Nanobody design against a DUF2294 domain-containing protein

The target, a DUF2294 domain-containing protein from a Syntrophomonadaceae bacterium, presents a site where hydrophobic side chains lie among charged ones and exposed backbone. A binder has to cover the nonpolar surface while finding partners for the polar groups it takes out of water. All structures and binding effects described here are computed predictions, and none is an experimental measurement.

Target sequence: MRVKIEGEISRAMTKYYREMLGKGPEETKVYIIEDMVLVRFRGILTRKEQQLVRTQRGCELVKEMRQVLRDSNIDEEERIIMDCTGFQVISSHCDLSTKTGEMVLIFIMDQNVGRIFSGKSCGKEMVISRHPL

Starting nanobody: QVKLEESGGGSVQAGGSLRLSCAASGHIYRIIAMGWFRQVPGKEREGVARIIAEDGDTWYADSVRDRFTISQDNAKNTVYLQMNSLKLEDTAIYYCTLLYYDDPDSDDPTLVWGQGTQVTVSS

Co-folded model of the target and the binder:
């Protein structure tokens, strides 16, 4: 439904992570739901990380390293979202699964961008329908 | 395809005013929102103001609230930024943005950026 904006976000975030890690994800999907922009990476673990996550200790090391890396890069990730959408990011959240090699980023936006980008006037149907009265 | 033409930039003394304009041309089915970003060289780009075309809802960065006013002229596909009480820190390149549909059958809007216009505030 939002192929152009979601596609631009997907391309920009994939490029950013490829440059930062030396390897991009195998798949990037973007969802815009209400005031949230959700970015889901699959295949985000590097080859070395894939070896490490075979043990509990390795999982802990990978999660810790990725958390530190994310904390140092959060401003740039939020800037990418703002540049692609034209709206402001209020907060962002991230979690990495060492079980699946999947990572989820959620950006909370300053507006209901899901409604705005779809062109639908959710909740405004009642106002518009009764406005001429 | 769609082109944004910014104008109204230039030099002004602190405390002065400028009015930026941004006109959209090309094949536009429906404008969703227009806005302004700015960038000081060596710093990150930041949002300044945004207006949603349908209901006129506005957003302003804290640093410009009460000094800047965004407005639109839907008949001309144009957005304006009235900048009052300008400060040295407002010196930047100002970029217009447009979010629009190009096709009545599309649910997929496009975001475009202008080339930017320089605003310089001097004491």
């Amino acid at each position: 439904m939002r192929v152009k904006i979601e596609g631009e976000i997907s391309r920009a975030m994939t490029k950013y992570y490829r440059e930062m890690l030396g390897k991009g994800p195998e798949e990037t999907k973007v969802y815009i739901i209400e005031d949230m922009v959700l970015v889901r990476f699959r295949g985000i673990l590097t080859r070395k990380e894939q070896q490490l996550v075979r043990t509990q200790r390795g999982c802990e090391l990978v999660k810790e390293m990725r958390q530190v890396l994310r904390d140092s890069n959060i401003d740039e990730e939020e800037r990418i979202i703002m540049d692609c959408t034209g709206f402001q990011v209020i907060s962002s959240h991230c979690d990495l699964s060492t079980k699946t090699g999947e990572m989820v980023l959620i950006f909370i936006m300053d507006q209901n961008v899901g409604r705005i980008f779809s062109g639908k006037s959710c909740g405004k149907e009642m106002v518009i329908s009764r406005h001429p009265l | 395809q769609v082109k944004l033409e910014e104008s109204g930039g230039g030099s002004v003394q602190a405390g002065g005013s400028l009015r930026l304009s941004c006109a959209a041309s090309g094949h536009i089915y429906r404008i969703i929102a227009m806005g302004w970003f700015r960038q000081v060289p060596g710093k990150e780009r930041e949002g300044v103001a945004r207006i949603i075309a349908e209901d006129g809802d506005t957003w302003y960065a804290d640093s410009v609230r009460d000094r800047f006013t965004i407005s639109q002229d839907n008949a001309k596909n144009t957005v304006y930024l009235q900048m009052n009480s300008l400060k040295l820190e407002d010196t930047a390149i100002y970029y217009c943005t447009l979010l629009y549909y190009d096709d009545p059958d599309s649910d997929d809007p496009t975001l475009v950026w202008g080339q930017g216009t320089q605003v310089t505030v001097s004491s």

Numbering is sequential along each chain, with no antibody scheme. Target residues are labelled as such, and all others are the nanobody's.

At the start, CDR3 touches target R2, V3, K4, T85, F117 and G119, while CDR2 meets target F87, Q88, D110 and Q111. Framework F37, E44 and W113 rest against target G86, R79 and D83, respectively. Each design is made from and compared with the reference, the best design so far.

With T110->Y + L111->M in CDR3, the modelled interface improves. T110 hydrogen-bonds to target K4, whereas tyrosine lies against target R2 and K4, whose long side chains can suit an aromatic ring. M111 keeps the contact with target T85 and adds a backbone hydrogen bond to target V3. The pose shifts, bringing E54 to target C122 and breaking the salt bridge from D102 to target K4. Neither mutation can take sole credit, and both enter the reference.

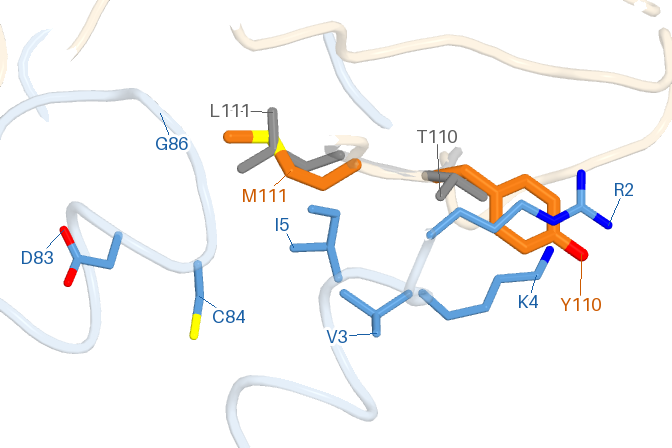
T110->Y + L111->M near target R2, V3, K4 and C84, with old side chains gray, new ones orange and target residues blue. Here and below, any dashes link polar atoms that lie close in one sampled model; the description keeps to bonds found in a majority of the models.

D57->G + Y100->G + S106->N + V112->D makes the modelled interface deteriorate sharply. The glycines remove hydrogen bonds from D57 in CDR2 to target Q111 and from Y100 in CDR3 to target R2, and may also loosen their loops. N106 stays peripheral. D112 gains a salt bridge with target R2, which apparently cannot compensate.

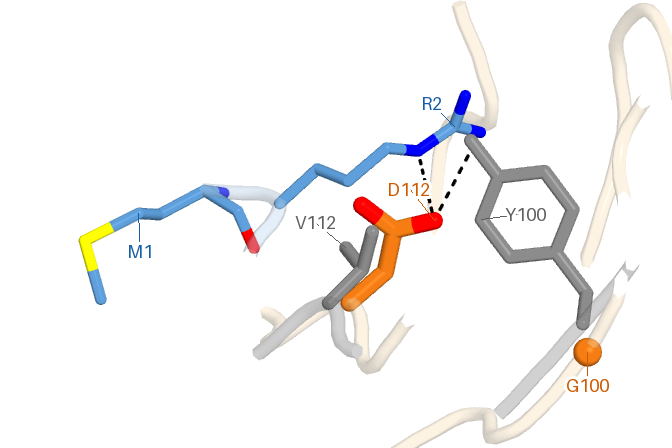
Y100->G + V112->D beside target M1 and R2.

Under D57->Y + S106->L + D107->E, the modelled interface deteriorates. Y57 still touches target Q111, but without the hydrogen bond. In CDR3, L106 reaches target G119, while E107 loses the aspartate's faint contact with target F117 and S118. The new packing may be a poor exchange for the polar bond.

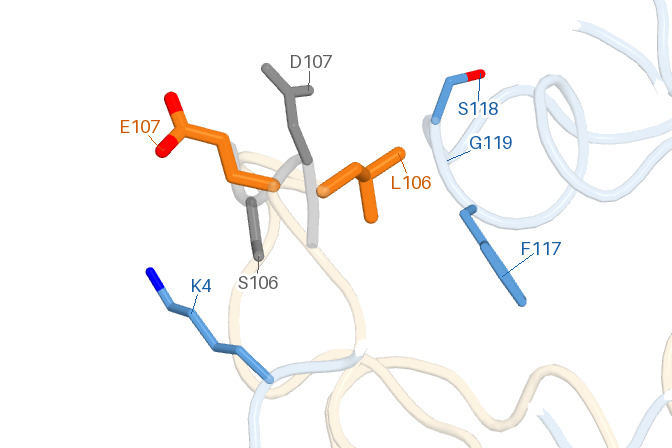
S106->L + D107->E with target K4, F117, S118 and G119.

The next design carries R50->V + W59->L + D102->Y, and the modelled interface deteriorates severely. No reliable pose emerges, so only the old contacts offer clues. In CDR2, R50 lies on target F87 and pairs with target D110, and W59 covers target Q88. In CDR3, D102 pairs with target R2. Removing these charges along with a large ring plausibly unseats both loops.

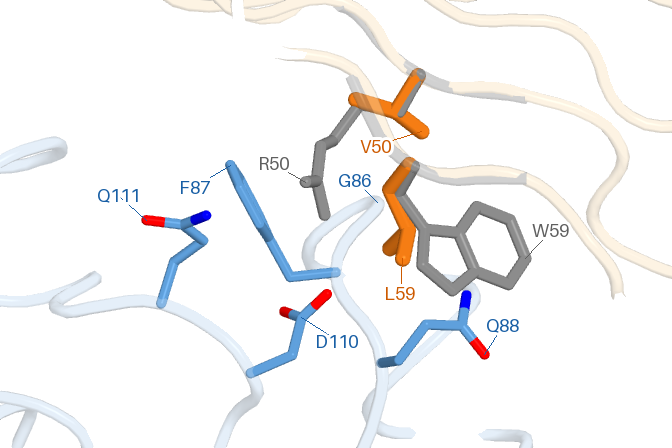
R50->V + W59->L laid onto the reference pose, near target F87, Q88 and D110.

For Y101->W + D103->S + Y110->S + M111->R, all in CDR3, the modelled interface deteriorates greatly. W101 lies along target F117, S118 and G119 without tyrosine's hydrogen bonds to their backbone, and S110 only grazes target R2. R111 finds a salt bridge with target E8 and bonds to the backbone of target D83 and C84, but gives up its pairing with target V3. Position 103 has no lasting contact in either form. The losses seem to outweigh what arginine brings.

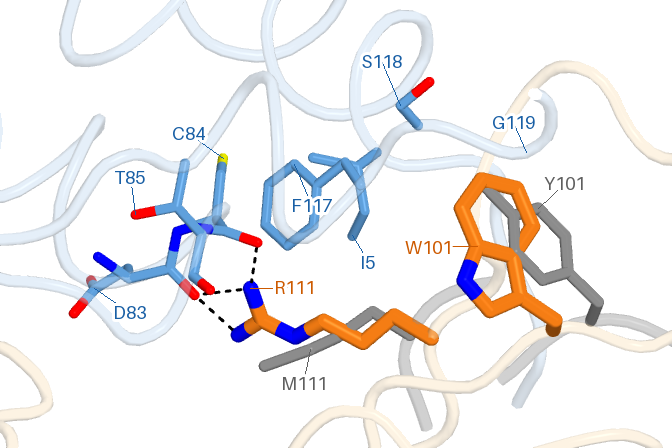
Y101->W + M111->R among target D83, C84, F117, S118 and G119.

R50->L + S106->D + M111->W + V112->R causes the modelled interface to deteriorate steeply, leaving no dependable pose. Leucine cannot reproduce the R50 salt bridge to target D110. Tryptophan may crowd the space by target T85, and R112 would put a positive charge beside target R2. S106 has little contact to lose.

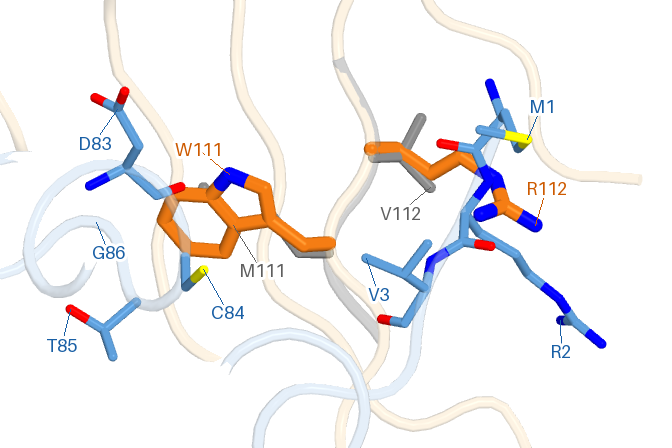
M111->W + V112->R overlaid on the reference pose, with target R2, V3, C84 and T85.

With D57->T + M111->Y, the modelled interface deteriorates markedly. T57 merely brushes target Q111, where aspartate makes a hydrogen bond. Y111 contacts target I5 and C84 but loses the backbone bond to target V3, suggesting that the ring fits only by displacing the main chain. The salt bridge from framework R45 to target D83 also goes.

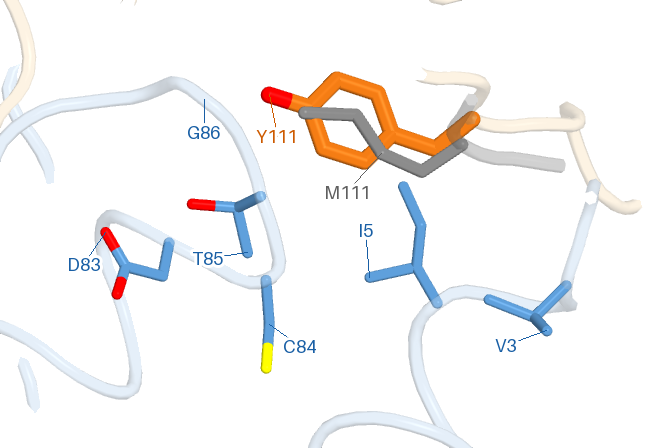
M111->Y amid target V3, I5, C84 and T85.

The combination E54->F + D57->Y + W59->N + L99->Y makes the modelled interface deteriorate severely, and the nanobody cannot be placed with confidence. In the reference, E54 in CDR2 hydrogen-bonds to target S121, C122 and G123, while D57 and W59 meet target Q111 and Q88. The mutations probably disrupt these contacts, and tyrosine may be too large where L99 in CDR3 sits against target I5 and F117.

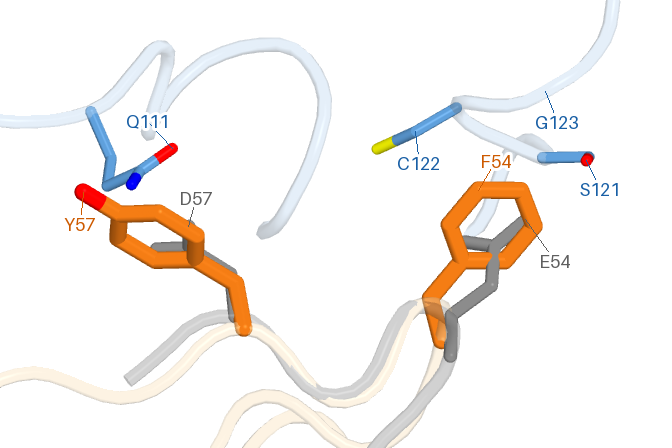
E54->F + D57->Y placed on the reference pose, beside target Q111, S121, C122 and G123.

After R30->K + M111->L, the modelled interface deteriorates sharply. R30 in CDR1 hydrogen-bonds to the backbone of target G119, whereas lysine only skims target K120. L111 retains the bond to target V3 and touches target C84 instead of T85, but P109 loses its backbone bond to target I5. Both swaps are conservative, yet branched leucine may seat the neighbouring backbone differently from flexible methionine.

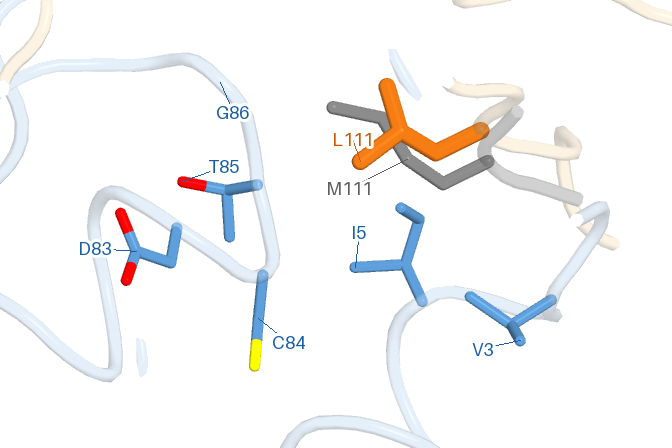
M111->L with target V3, I5, C84 and T85.

E54->D + P109->Y yields a modelled interface that deteriorates. The shorter D54 no longer reaches target S121, C122 or G123. Y109 in CDR3 touches target I5, E6, I32 and F117 and hydrogen-bonds to target E6, but lacks proline's backbone bond to target I5. The pose moves, pairing D107 with target K120 and separating R45 from target D83. Broader side-chain contact apparently does not repay the disturbance.

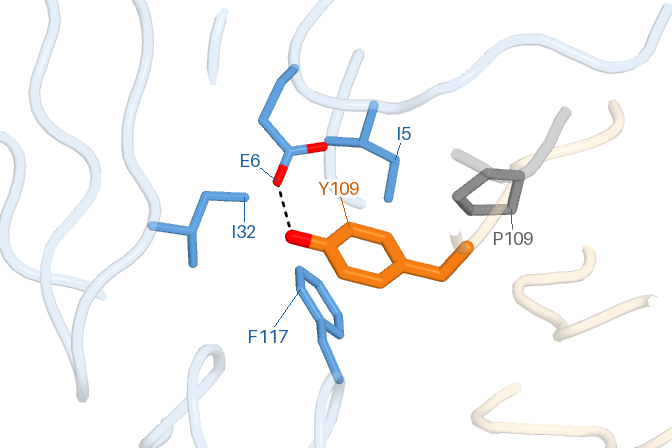
P109->Y against target I5, E6, I32 and F117.

When the mutations are D102->E + D103->S + M111->L, the modelled interface deteriorates. E102 preserves the salt bridge with target R2, and position 103 stays out of contact. L111 holds the backbone of target V3 but leaves target T85, and the bond from P109 to target I5 disappears again. That recurrence points toward leucine, although it is never tested alone.

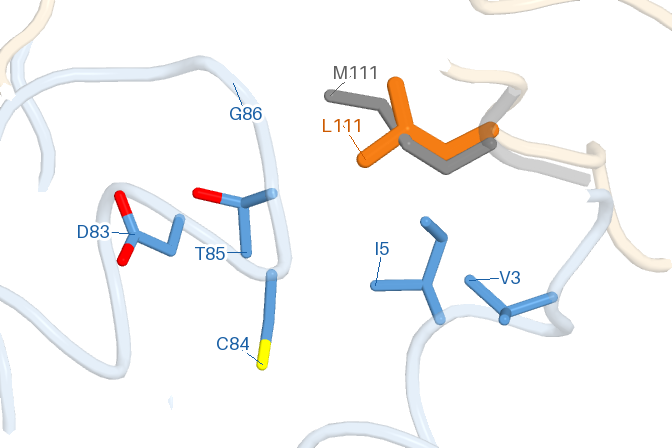
M111->L near target V3, I5, T85 and G86.

With G56->D + L99->N + D102->E + D108->E, the modelled interface improves. N99 gives up leucine's contact with target I5, stays against target F117 and adds a hydrogen bond to the backbone of target T85, plausibly satisfying a covered polar group. E108 remains on target K4 and near the like charge of target E6, but loses its bonds to the target backbone. E102 still pairs with target R2, and D56 in CDR2 has no stable partner. Nanobody I32 in CDR1 gains contact with target F117, while E54 leaves target C122 and Y100 loses its bond to target R2, so those links appear dispensable. All four mutations pass into the reference.

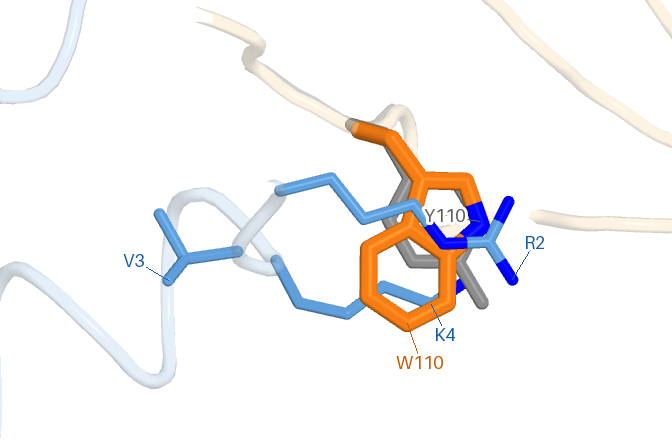
Y110->W from the design below, laid onto its earlier reference pose beside target R2, V3 and K4.

Made from the reference as it stands before those four mutations, R50->S + Y110->W causes the modelled interface to deteriorate greatly, with no trustworthy pose. Serine is too short and uncharged to replace R50 at target F87 and D110, and tryptophan's fit on target R2 and K4 cannot be judged. Every design that replaces R50 loses its pose, which casts suspicion on that change.

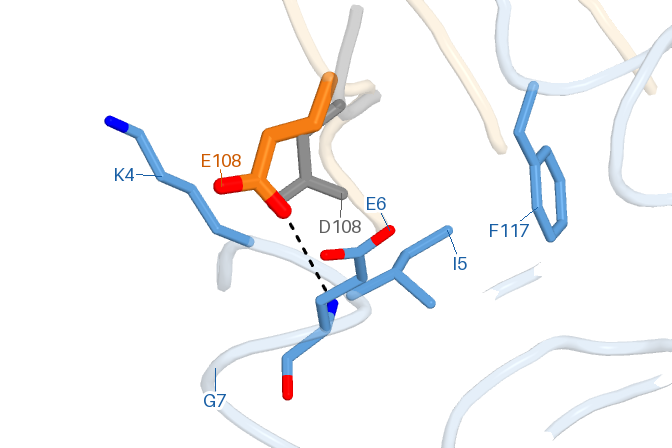
D108->E from the four-mutation design, beside target K4, I5, E6 and F117.

On the updated reference, N99->L + Y110->S makes the modelled interface deteriorate steeply. Leucine touches target I5, F87 and F117, but its side chain cannot hydrogen-bond to target T85. S110 reaches only target R2, where tyrosine spans target R2, V3 and K4. P109 and M111 also lose interactions with target I5, suggesting that the whole segment sits less snugly.

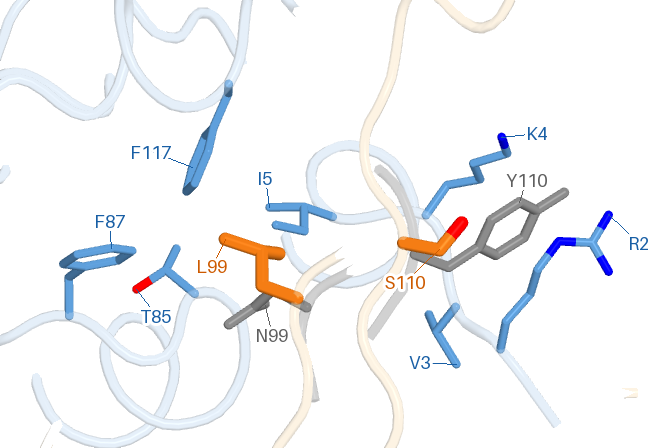
N99->L + Y110->S with target R2, K4, T85 and F117.

Given N99->L + P104->A + M111->L, the modelled interface deteriorates heavily. Position 99 again loses its bond to target T85. L111 keeps its backbone pairing but sheds methionine's packing against target I5, C84, T85 and G86, and the bond from P109 to target I5 breaks once more. Position 104 in CDR3 has no steady contact either way, though losing proline could relax the loop.

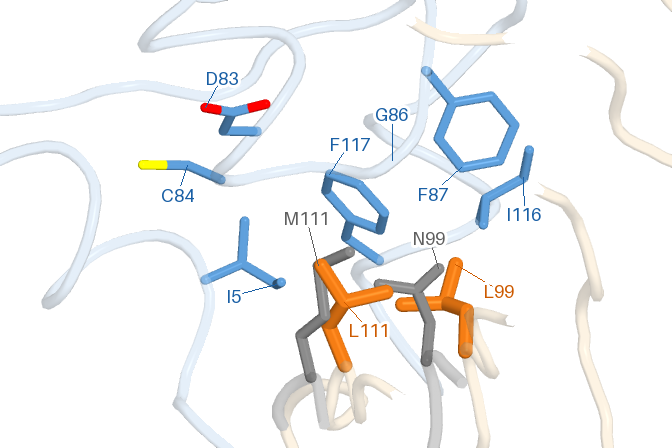
N99->L + M111->L among target I5, C84, G86 and F117.

Y101->H + E108->I + Y110->W gives a modelled interface that improves. H101 retains a hydrogen bond to the backbone of target F117, though not to target S118 or G119. I108 stays on target K4 and removes a negative charge near target E6, while W110 covers target R2, V3 and K4 with a larger ring. Framework F37 gains contact with target D83. Less repulsion and broader aromatic packing are both plausible causes, and all three mutations join the reference.

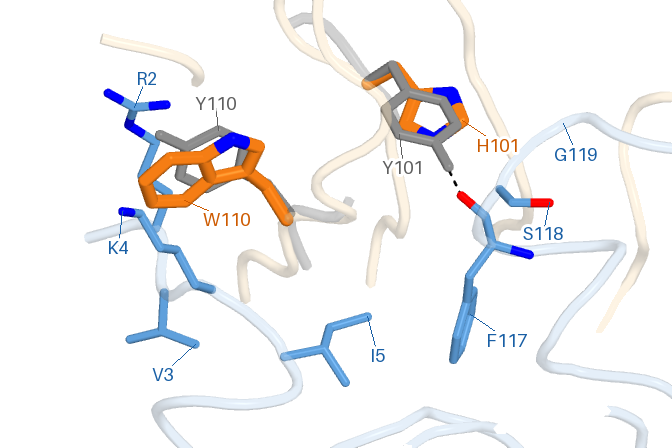
Y101->H + Y110->W with target R2, V3, K4, F117 and G119.

With Y29->F + I52->L + N99->L + M111->K, the modelled interface deteriorates sharply. F29 in CDR1 loses a marginal contact with target I128 and S129, and L52 in CDR2 trades target Q111 for target I116. L99 forfeits the bond to target T85. K111 keeps its backbone pairing and forms a salt bridge with target E8, but no longer packs against target I5, C84 or T85. The pose shifts and R50 loses its salt bridge to target D110, so the damage probably has several sources.

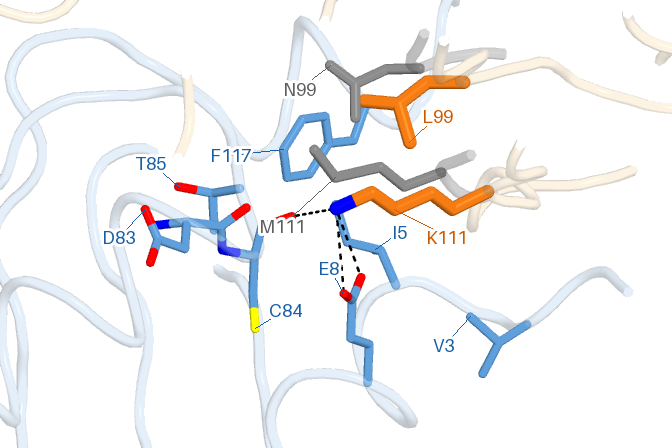
N99->L + M111->K near target V3, I5, E8, T85 and F117.

The best design overall differs from the start by G56->D + L99->N + Y101->H + D102->E + D108->I + T110->W + L111->M. Its modelled interface improves greatly on the original and is predicted with confidence.

Final nanobody: QVKLEESGGGSVQAGGSLRLSCAASGHIYRIIAMGWFRQVPGKEREGVARIIAEDDDTWYADSVRDRFTISQDNAKNTVYLQMNSLKLEDTAIYYCTLNYHEDPDSDIPWMVWGQGTQVTVSS

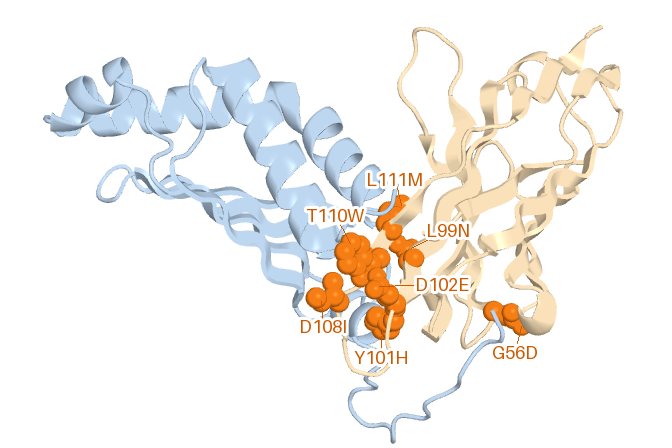
The whole final complex, with the target pale blue, the nanobody pale orange and side chains that differ from the start as orange spheres.

The predictions favor a CDR3 that runs along the target's N-terminal segment, with the backbones of P109 and M111 bonded to target I5 and V3. They favor a large aromatic at 110 over target R2 and K4, methionine at 111 against target I5, C84 and T85, and an acid at 102 facing target R2. Asparagine at 99 and a hydrogen-bonding ring at 101 engage the backbone of target T85 and F117, and a nonpolar residue at 108 avoids repelling target E6. In CDR2, they favor keeping R50 on target F87 and D110, D57 on target Q111 and W59 on target Q88.

Because the mutations come in groups, these preferences remain inferences. On that basis, the predictions argue against replacing R50 or D57, returning 99 to leucine, shrinking 110 to serine, or putting leucine, an aromatic or a positive charge at 111, even when it offers a new salt bridge.